# Mutating a minibinder against complexin-2

The target is a Bacillota protein annotated as complexin-2: MNKNVQIPTELFYNLLKYFYTEEPTEELYKEIKISLKNKLDQMVKHDLYTQFKTANSIQEREEARQKYLNKIGINDNFRW

The starting design is a 78-residue minibinder: NEYEEEDLNITLTKSDGKKIRIHYDGPVPKGQANEFLIAMIKAGIKKIEERGGDPERAEQIIELIELLMEIIKLAASQ

Predicted structure:
Amino acid sequence: MNKNVQIPTELFYNLLKYFYTEEPTEELYKEIKISLKNKLDQMVKHDLYTQFKTANSIQEREEARQKYLNKIGINDNFRW
Amino acid sequence: NEYEEEDLNITLTKSDGKKIRIHYDGPVPKGQANEFLIAMIKAGIKKIEERGGDPERAEQIIELIELLMEIIKLAASQ
């Protein structure tokens, strides 16, 4: 398992700008918030997909599958 | 030594008197990116503790801190 967080270079510089300058803009705040939410969503999707692939029981696998599908926006009407 | 224990347990009082608890008690995977995220959280806490600060900016910083903490928490669990 990769336990180190990988941070895009643009996000890294934006975080430095926000926390270490005296005049962070509202636009900078909004950009960082979106980037962090996207990063978190990617990590959650990866974690749920991994749980689906490694689940040891039918019940655990079905629960992980539903969480993964819900996170990526596929509802039950379109699932195979 | 793959992890460092971090005990970040701070209660902040907002300008309207409401309290916010920032709490993380657990492993932080070692790595320069993870250490950077912890440093950002600590820098944000310092900005919130400054007197005379803008309450709207303080709420923005708290939201960013919460997102940073969730990222670190998820990284530690993977």

It rests two helices against the target. The first meets target V5, I7 and a hydrophobic patch running from F12 to Y20. The second follows the target from Y18 and Y29 through L36 and L40 to D47.

Every structure and binding effect here is inferred by computation, not observed. Each step mutates the best design so far and is compared with it, and only improvements are kept. Mutations always refer to the binder.

## F36W/L67F/L74I

F36 touches target F12, L15 and L16; L67 touches target L36 and K37; L74 touches target M43, V44 and D47. What happens when all three change shape?

Predicted binding is far weaker, and no reliable pose emerges. The larger rings may crowd the interface, but the mutations cannot be separated here.

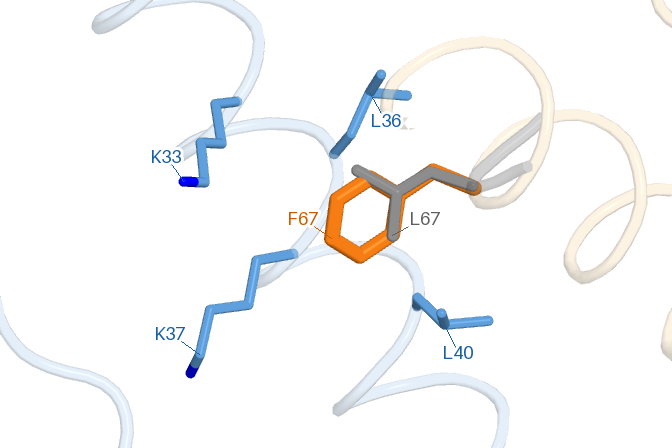
L67F beside target K33, L36, K37 and L40, with the old side chain gray, the new one orange and target residues blue. Only one of the repeated predictions is pictured each time, with dashes for its possible hydrogen bonds; the text goes by what most predictions agree on, which may be fewer bonds.

## F36Y/Q60E/L67Q

F36 and L67 cover hydrophobic surface, while Q60 hydrogen-bonds to target E26 and touches target Y29. How do more polar replacements fare?

The variant is much less likely to bind, by the model, and its placement is uncertain. Burying polar groups could be costly, as could putting a negative charge beside target E26.

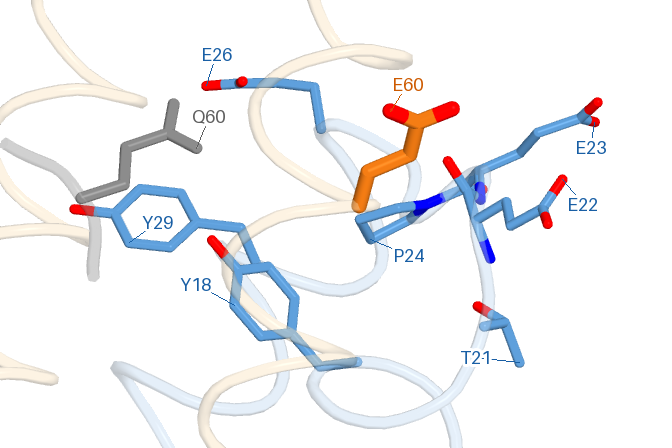
Q60E, laid onto the earlier pose, near target Y18, E26 and Y29.

## K47F/I71L/A75Q

K47 touches target F19 and hydrogen-bonds to the backbone of target T21. I71 meets target L36, K39, L40 and M43, and A75 grazes target K3, V5 and M43. What does replacing them do?

It is expected to reduce affinity sharply, leaving no dependable pose. Phenylalanine cannot make lysine's hydrogen bond, though the other mutations may also contribute.

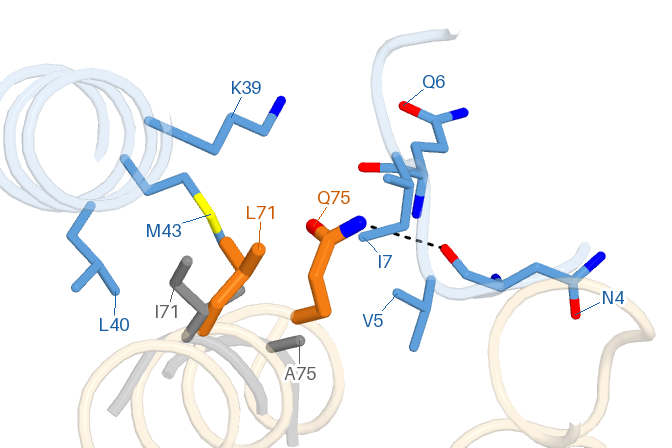
I71L and A75Q near target V5, K39, L40 and M43.

## L74I

L74 lies against target M43, V44 and D47. What does isoleucine do alone?

The mutation is predicted to be neutral. I74 retains only target M43, while binder Q78 gains a backbone hydrogen bond to target K3. This suggests that F36W or L67F drove the first step's loss.

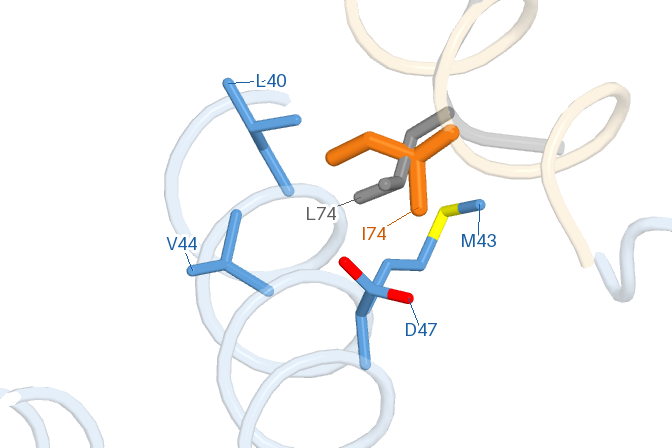
L74I beside target M43, V44 and D47.

## A33T

A33 opens the first helix and touches target V5. How does threonine sit there?

Predicted binding is stronger, making this the best design so far. T33 packs against target V5 and I7 and hydrogen-bonds to target N4 and the V5 backbone. Binder N34 also bonds to target N4, although L37 loses target I7. Threonine's hydroxyl and methyl plausibly suit a loop offering both exposed backbone and hydrophobic side chains.

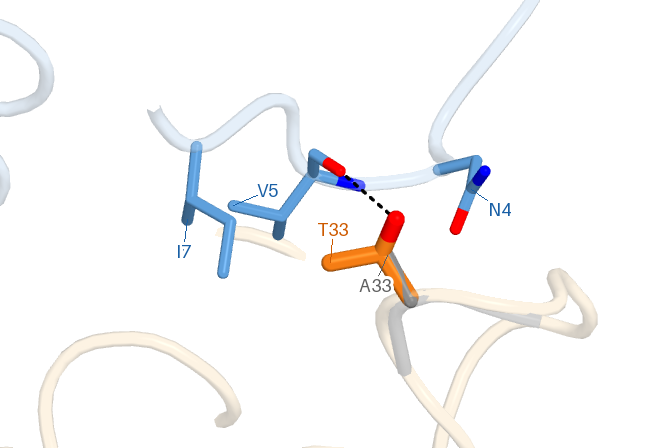
A33T beside target N4, V5 and I7.

## L64F/E70L/L74A

L64 nestles among target Y18, F19, Y29, I32 and K33. E70 touches target L40, and L74 covers target M43, V44 and D47. What comes of redistributing their bulk?

Predicted affinity hardly moves. F64 adds target L36 and L70 adds target I74, but A74 keeps only target M43. Gains and losses may cancel.

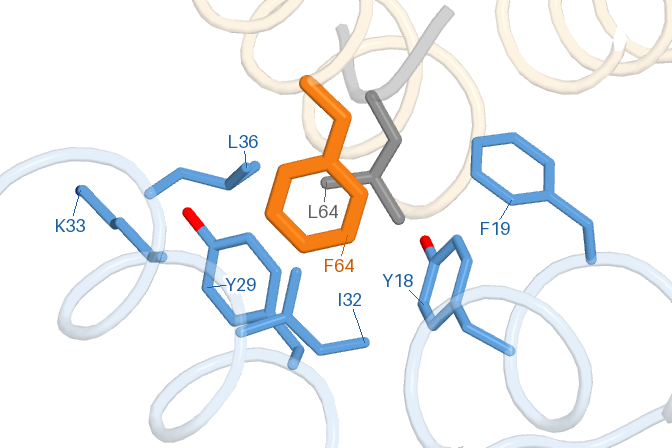
L64F among target Y18, F19, Y29, I32, K33 and L36.

## T33Y/F36W/L74M

T33 holds the target's N4–I7 loop, F36 touches target I7, F12, L15 and L16, and L74 touches target M43, V44 and D47. How do longer side chains fare?

They are predicted to be strongly deleterious. Y33 touches target V5 and Q6 without threonine's hydrogen bonds, W36 retains only target F12, and M74 keeps target M43 and V44. The two aromatics are the likelier culprits.

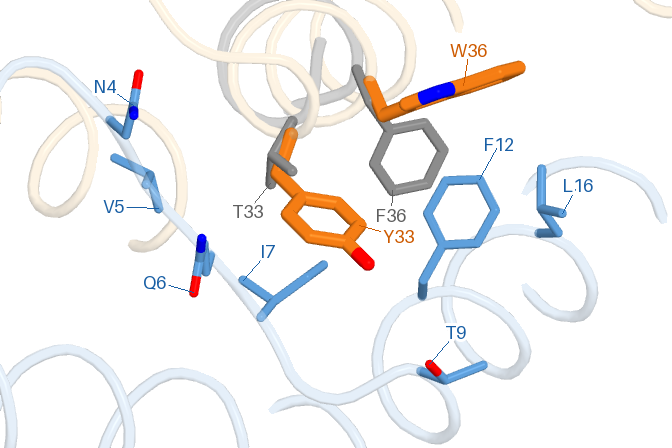
T33Y and F36W near target N4, V5, I7 and F12.

## K30I/G31R/I71W

K30 and G31, in a loop, only brush target N4, while I71 meets target V5, K39, L40 and M43. What do these three swaps change?

The design is about as likely to bind, by the model. Its pose shifts, and W71 meets target I7, L11, L36, K39 and M43, while I30 and R31 add little. Lost hydrogen bonds to target K3 and N4 may offset the new packing.

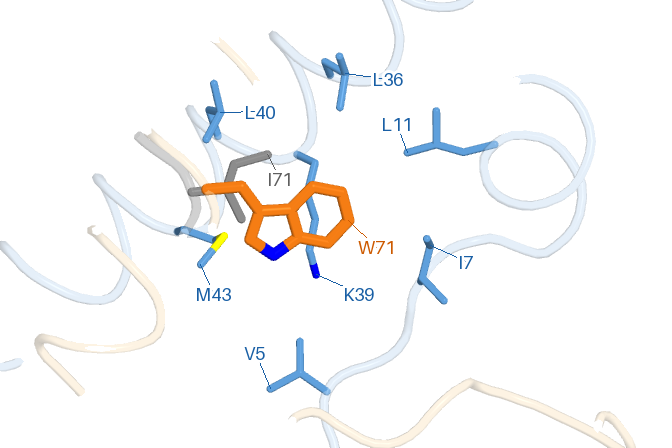
I71W near target I7, L11, L36, K39 and M43.

## L64V/L67I/L68R

L64 sits by target Y18, F19 and Y29, L67 by target K33, L36 and K37, and L68 by target L36. What follows from replacing all three leucines?

Predicted binding falls steeply, with no trustworthy pose. Arginine may bury a charge, and beta-branched valine and isoleucine generally suit helices less well than leucine.

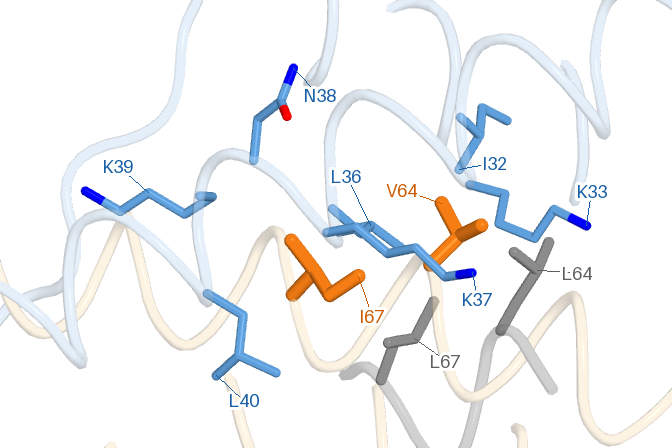
L64V and L67I, laid onto the earlier pose, near target I32, K33, L36 and K37.

## G44D/E63S/L67V

G44 just reaches target F19. E63 hydrogen-bonds to target Y29 and forms a salt bridge with target K33, which L67 also touches. How does this combination do?

A large drop in affinity is expected, and the model finds no convincing arrangement. Serine cannot preserve the salt bridge, and aspartate may put charge near an aromatic ring.

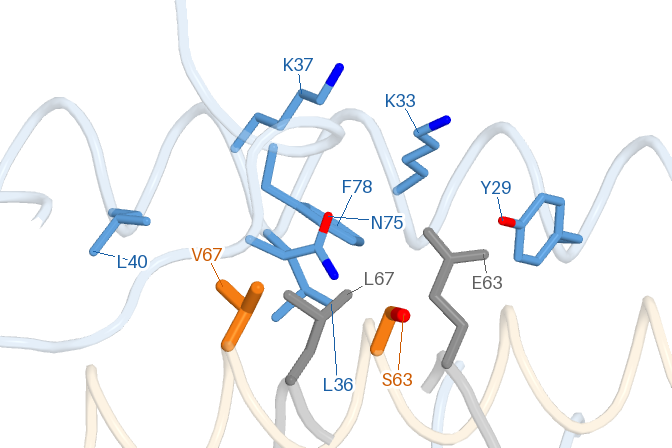
L67V and E63S near target Y29, K33, L36 and K37.

## G44V

G44 has only that faint contact with target F19. What does valine do here?

This single mutation makes binding far less likely, by the model, and the pose becomes unreliable. Both replacements tried here accompany large losses, so space may be too tight for these side chains.

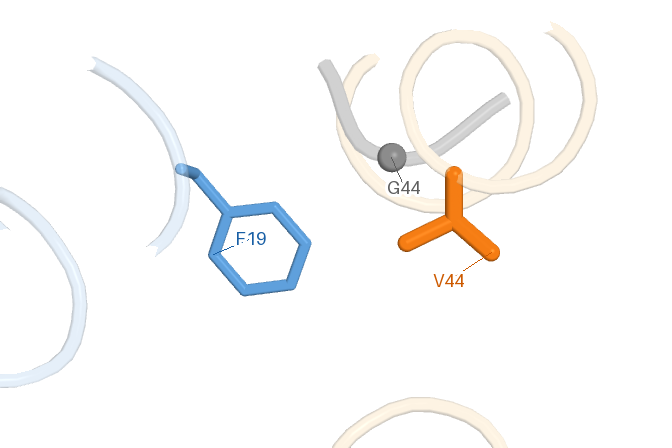
G44V, laid onto the earlier pose, beside target F19.

## I10V/M40L/A58V

M40 touches target L15, L16, F19 and Y20, whereas I10 and A58 have no lasting target contact. What do these conservative swaps bring?

Together they are expected to enhance affinity, and all three are carried forward. L40 touches just target L15 and F19, and V10 and V58 stay off the interface. The contacts do not explain the gain; better packing within the binder is one possibility.

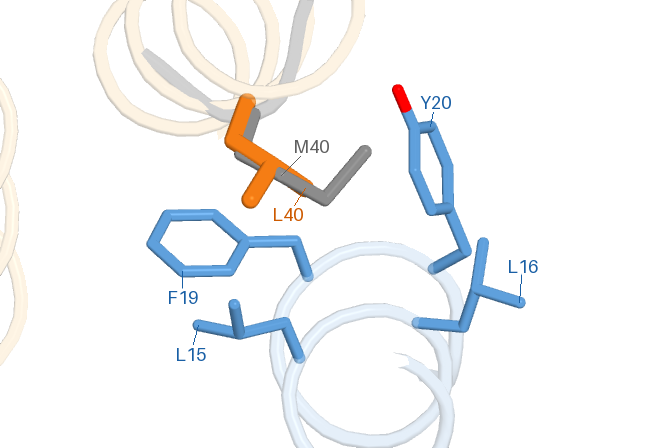
M40L beside target L15, L16, F19 and Y20.

## A43F

A43 touches target Y20. How does an aromatic ring compare?

Predicted binding is essentially unchanged. F43 reaches target F19 and Y20, but binder K47 and R51 lose hydrogen bonds to the backbone of target T21 and E22, perhaps cancelling the benefit.

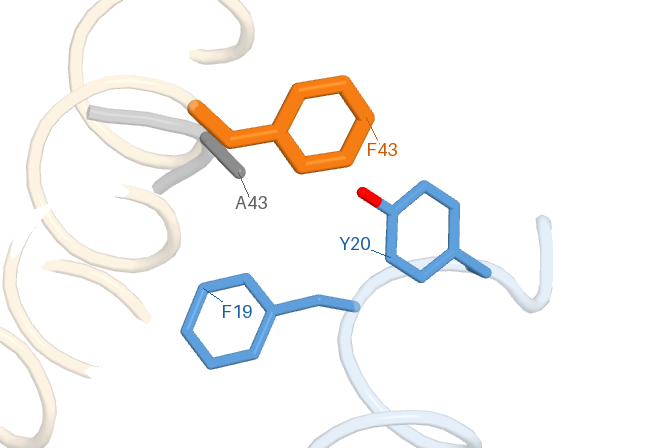
A43F beside target F19 and Y20.

## S77Q

S77, near the binder's end, has no regular target partner. What difference does glutamine make?

Little, in predicted affinity. Q77 also stays clear of the target, which probably explains the tolerance.

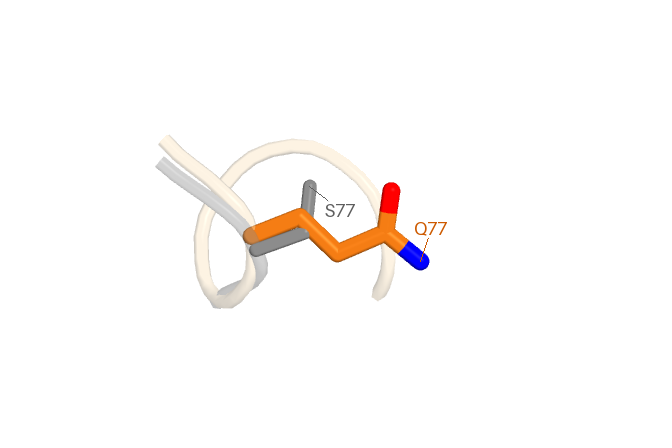
S77Q, with no target residue close enough to draw.

## G31L

G31 skims target N4. What does leucine do in this loop?

It is predicted to be highly deleterious. L31 finds no stable partner, and binder Y3 and P29 lose target K3. The loop may be disturbed, but glycine does not seem indispensable, since the variant containing G31R held level.

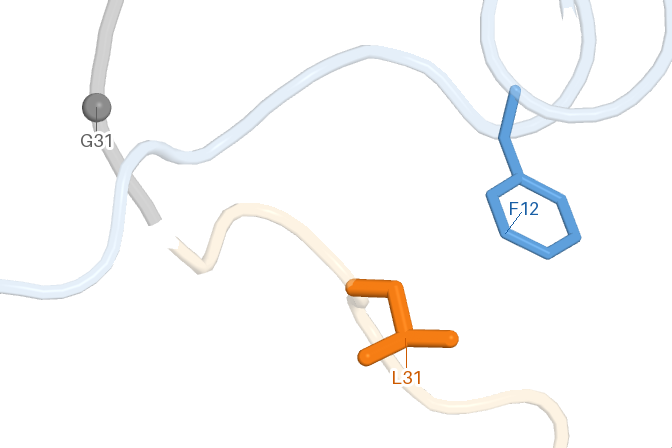
G31L near target F12, with the old binder laid onto the new pose.

## A43R

A43 rests on target Y20. How does a long, charged side chain behave?

The predicted effect is neutral. R43 touches target F19 and Y20 and hydrogen-bonds to the F19 backbone, while binder K47 loses target F19 and R51 loses target E22. As with phenylalanine, contacts seem merely to be traded.

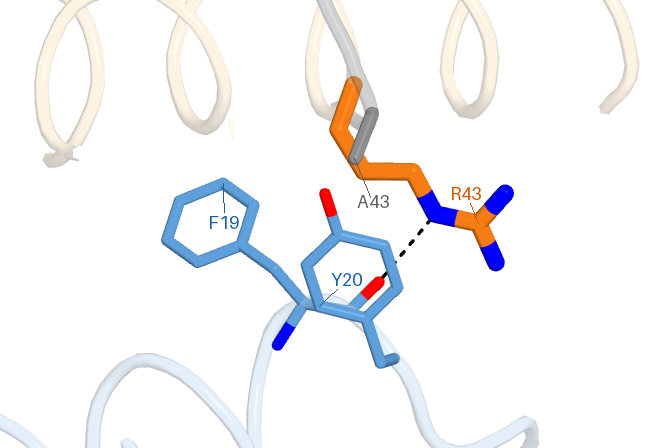
A43R beside target F19 and Y20.

## P29D/K47I/I71M

P29 touches target K3, K47 engages target F19 and the T21 backbone, and I71 touches target V5, L40 and M43. What happens when they change together?

Predicted binding is weaker. D29 hardly reaches target K3, I47 lacks the hydrogen bond, and M71 loses target V5. Binder Y3 also releases target K3, so a looser hold on the target's N-terminus may contribute.

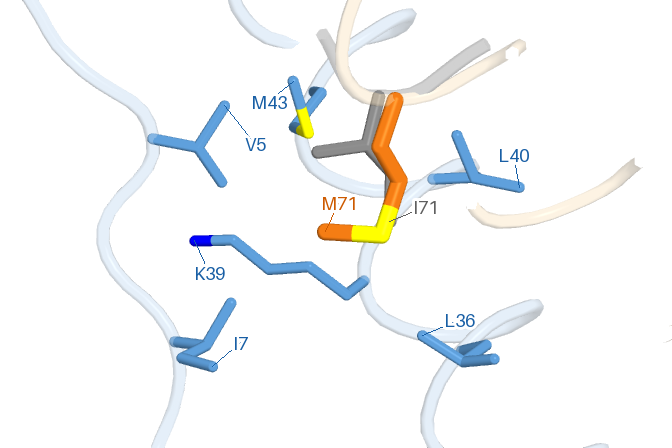
I71M near target V5, L40 and M43.

## T33A

T33 packs against target V5 and I7 and hydrogen-bonds to target N4 and V5. What does returning to alanine do?

The reversal is expected to reduce affinity. A33 keeps the packing and the backbone bond to target N4 but loses the bond to the V5 backbone, pointing to threonine's hydroxyl as the useful feature.

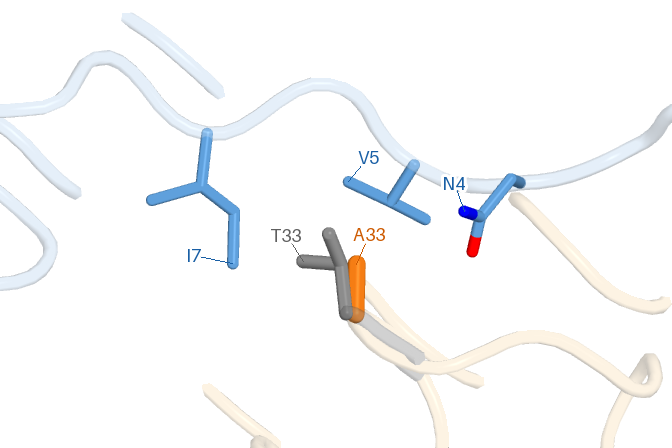
T33A beside target N4, V5 and I7.

## The final design

The best design overall carries I10V/A33T/M40L/A58V: NEYEEEDLNVTLTKSDGKKIRIHYDGPVPKGQTNEFLIALIKAGIKKIEERGGDPERVEQIIELIELLMEIIKLAASQ

Its interface is modelled with confidence, and its predicted binding is far stronger than the starting design's.

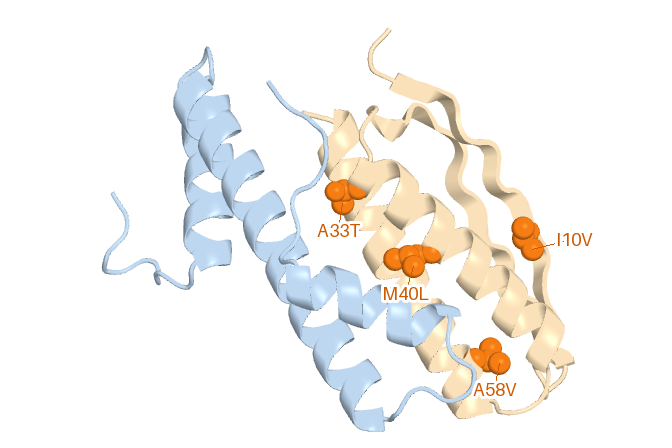
The final complex, with the target pale blue, the binder pale orange and mutated side chains as orange spheres.

## What this target wants

The predictions favor hydrophobic coverage bordered by polar contacts. Binder F36 and L40 cover the patch around target F12, L15 and F19, while L64, L67, L68 and I71 follow the surface from target Y18 to M43. Variants changing F36 or L67 are all predicted to bind far more weakly, although neither position is tested alone.

At the borders, the clearest preference is threonine at binder position 33, bonding to the target's V5 backbone. Binder K47, Q60 and E63 reach target T21, E26 and K33 respectively and look worth keeping. Binder positions 43, 74 and 77 tolerate change without predicted gain.

The predictions argue for keeping glycine at binder position 44, avoiding leucine at 31, and being wary of burying charge in the hydrophobic face. Extra bulk alone does not appear to help, as it often comes at the expense of existing hydrogen bonds.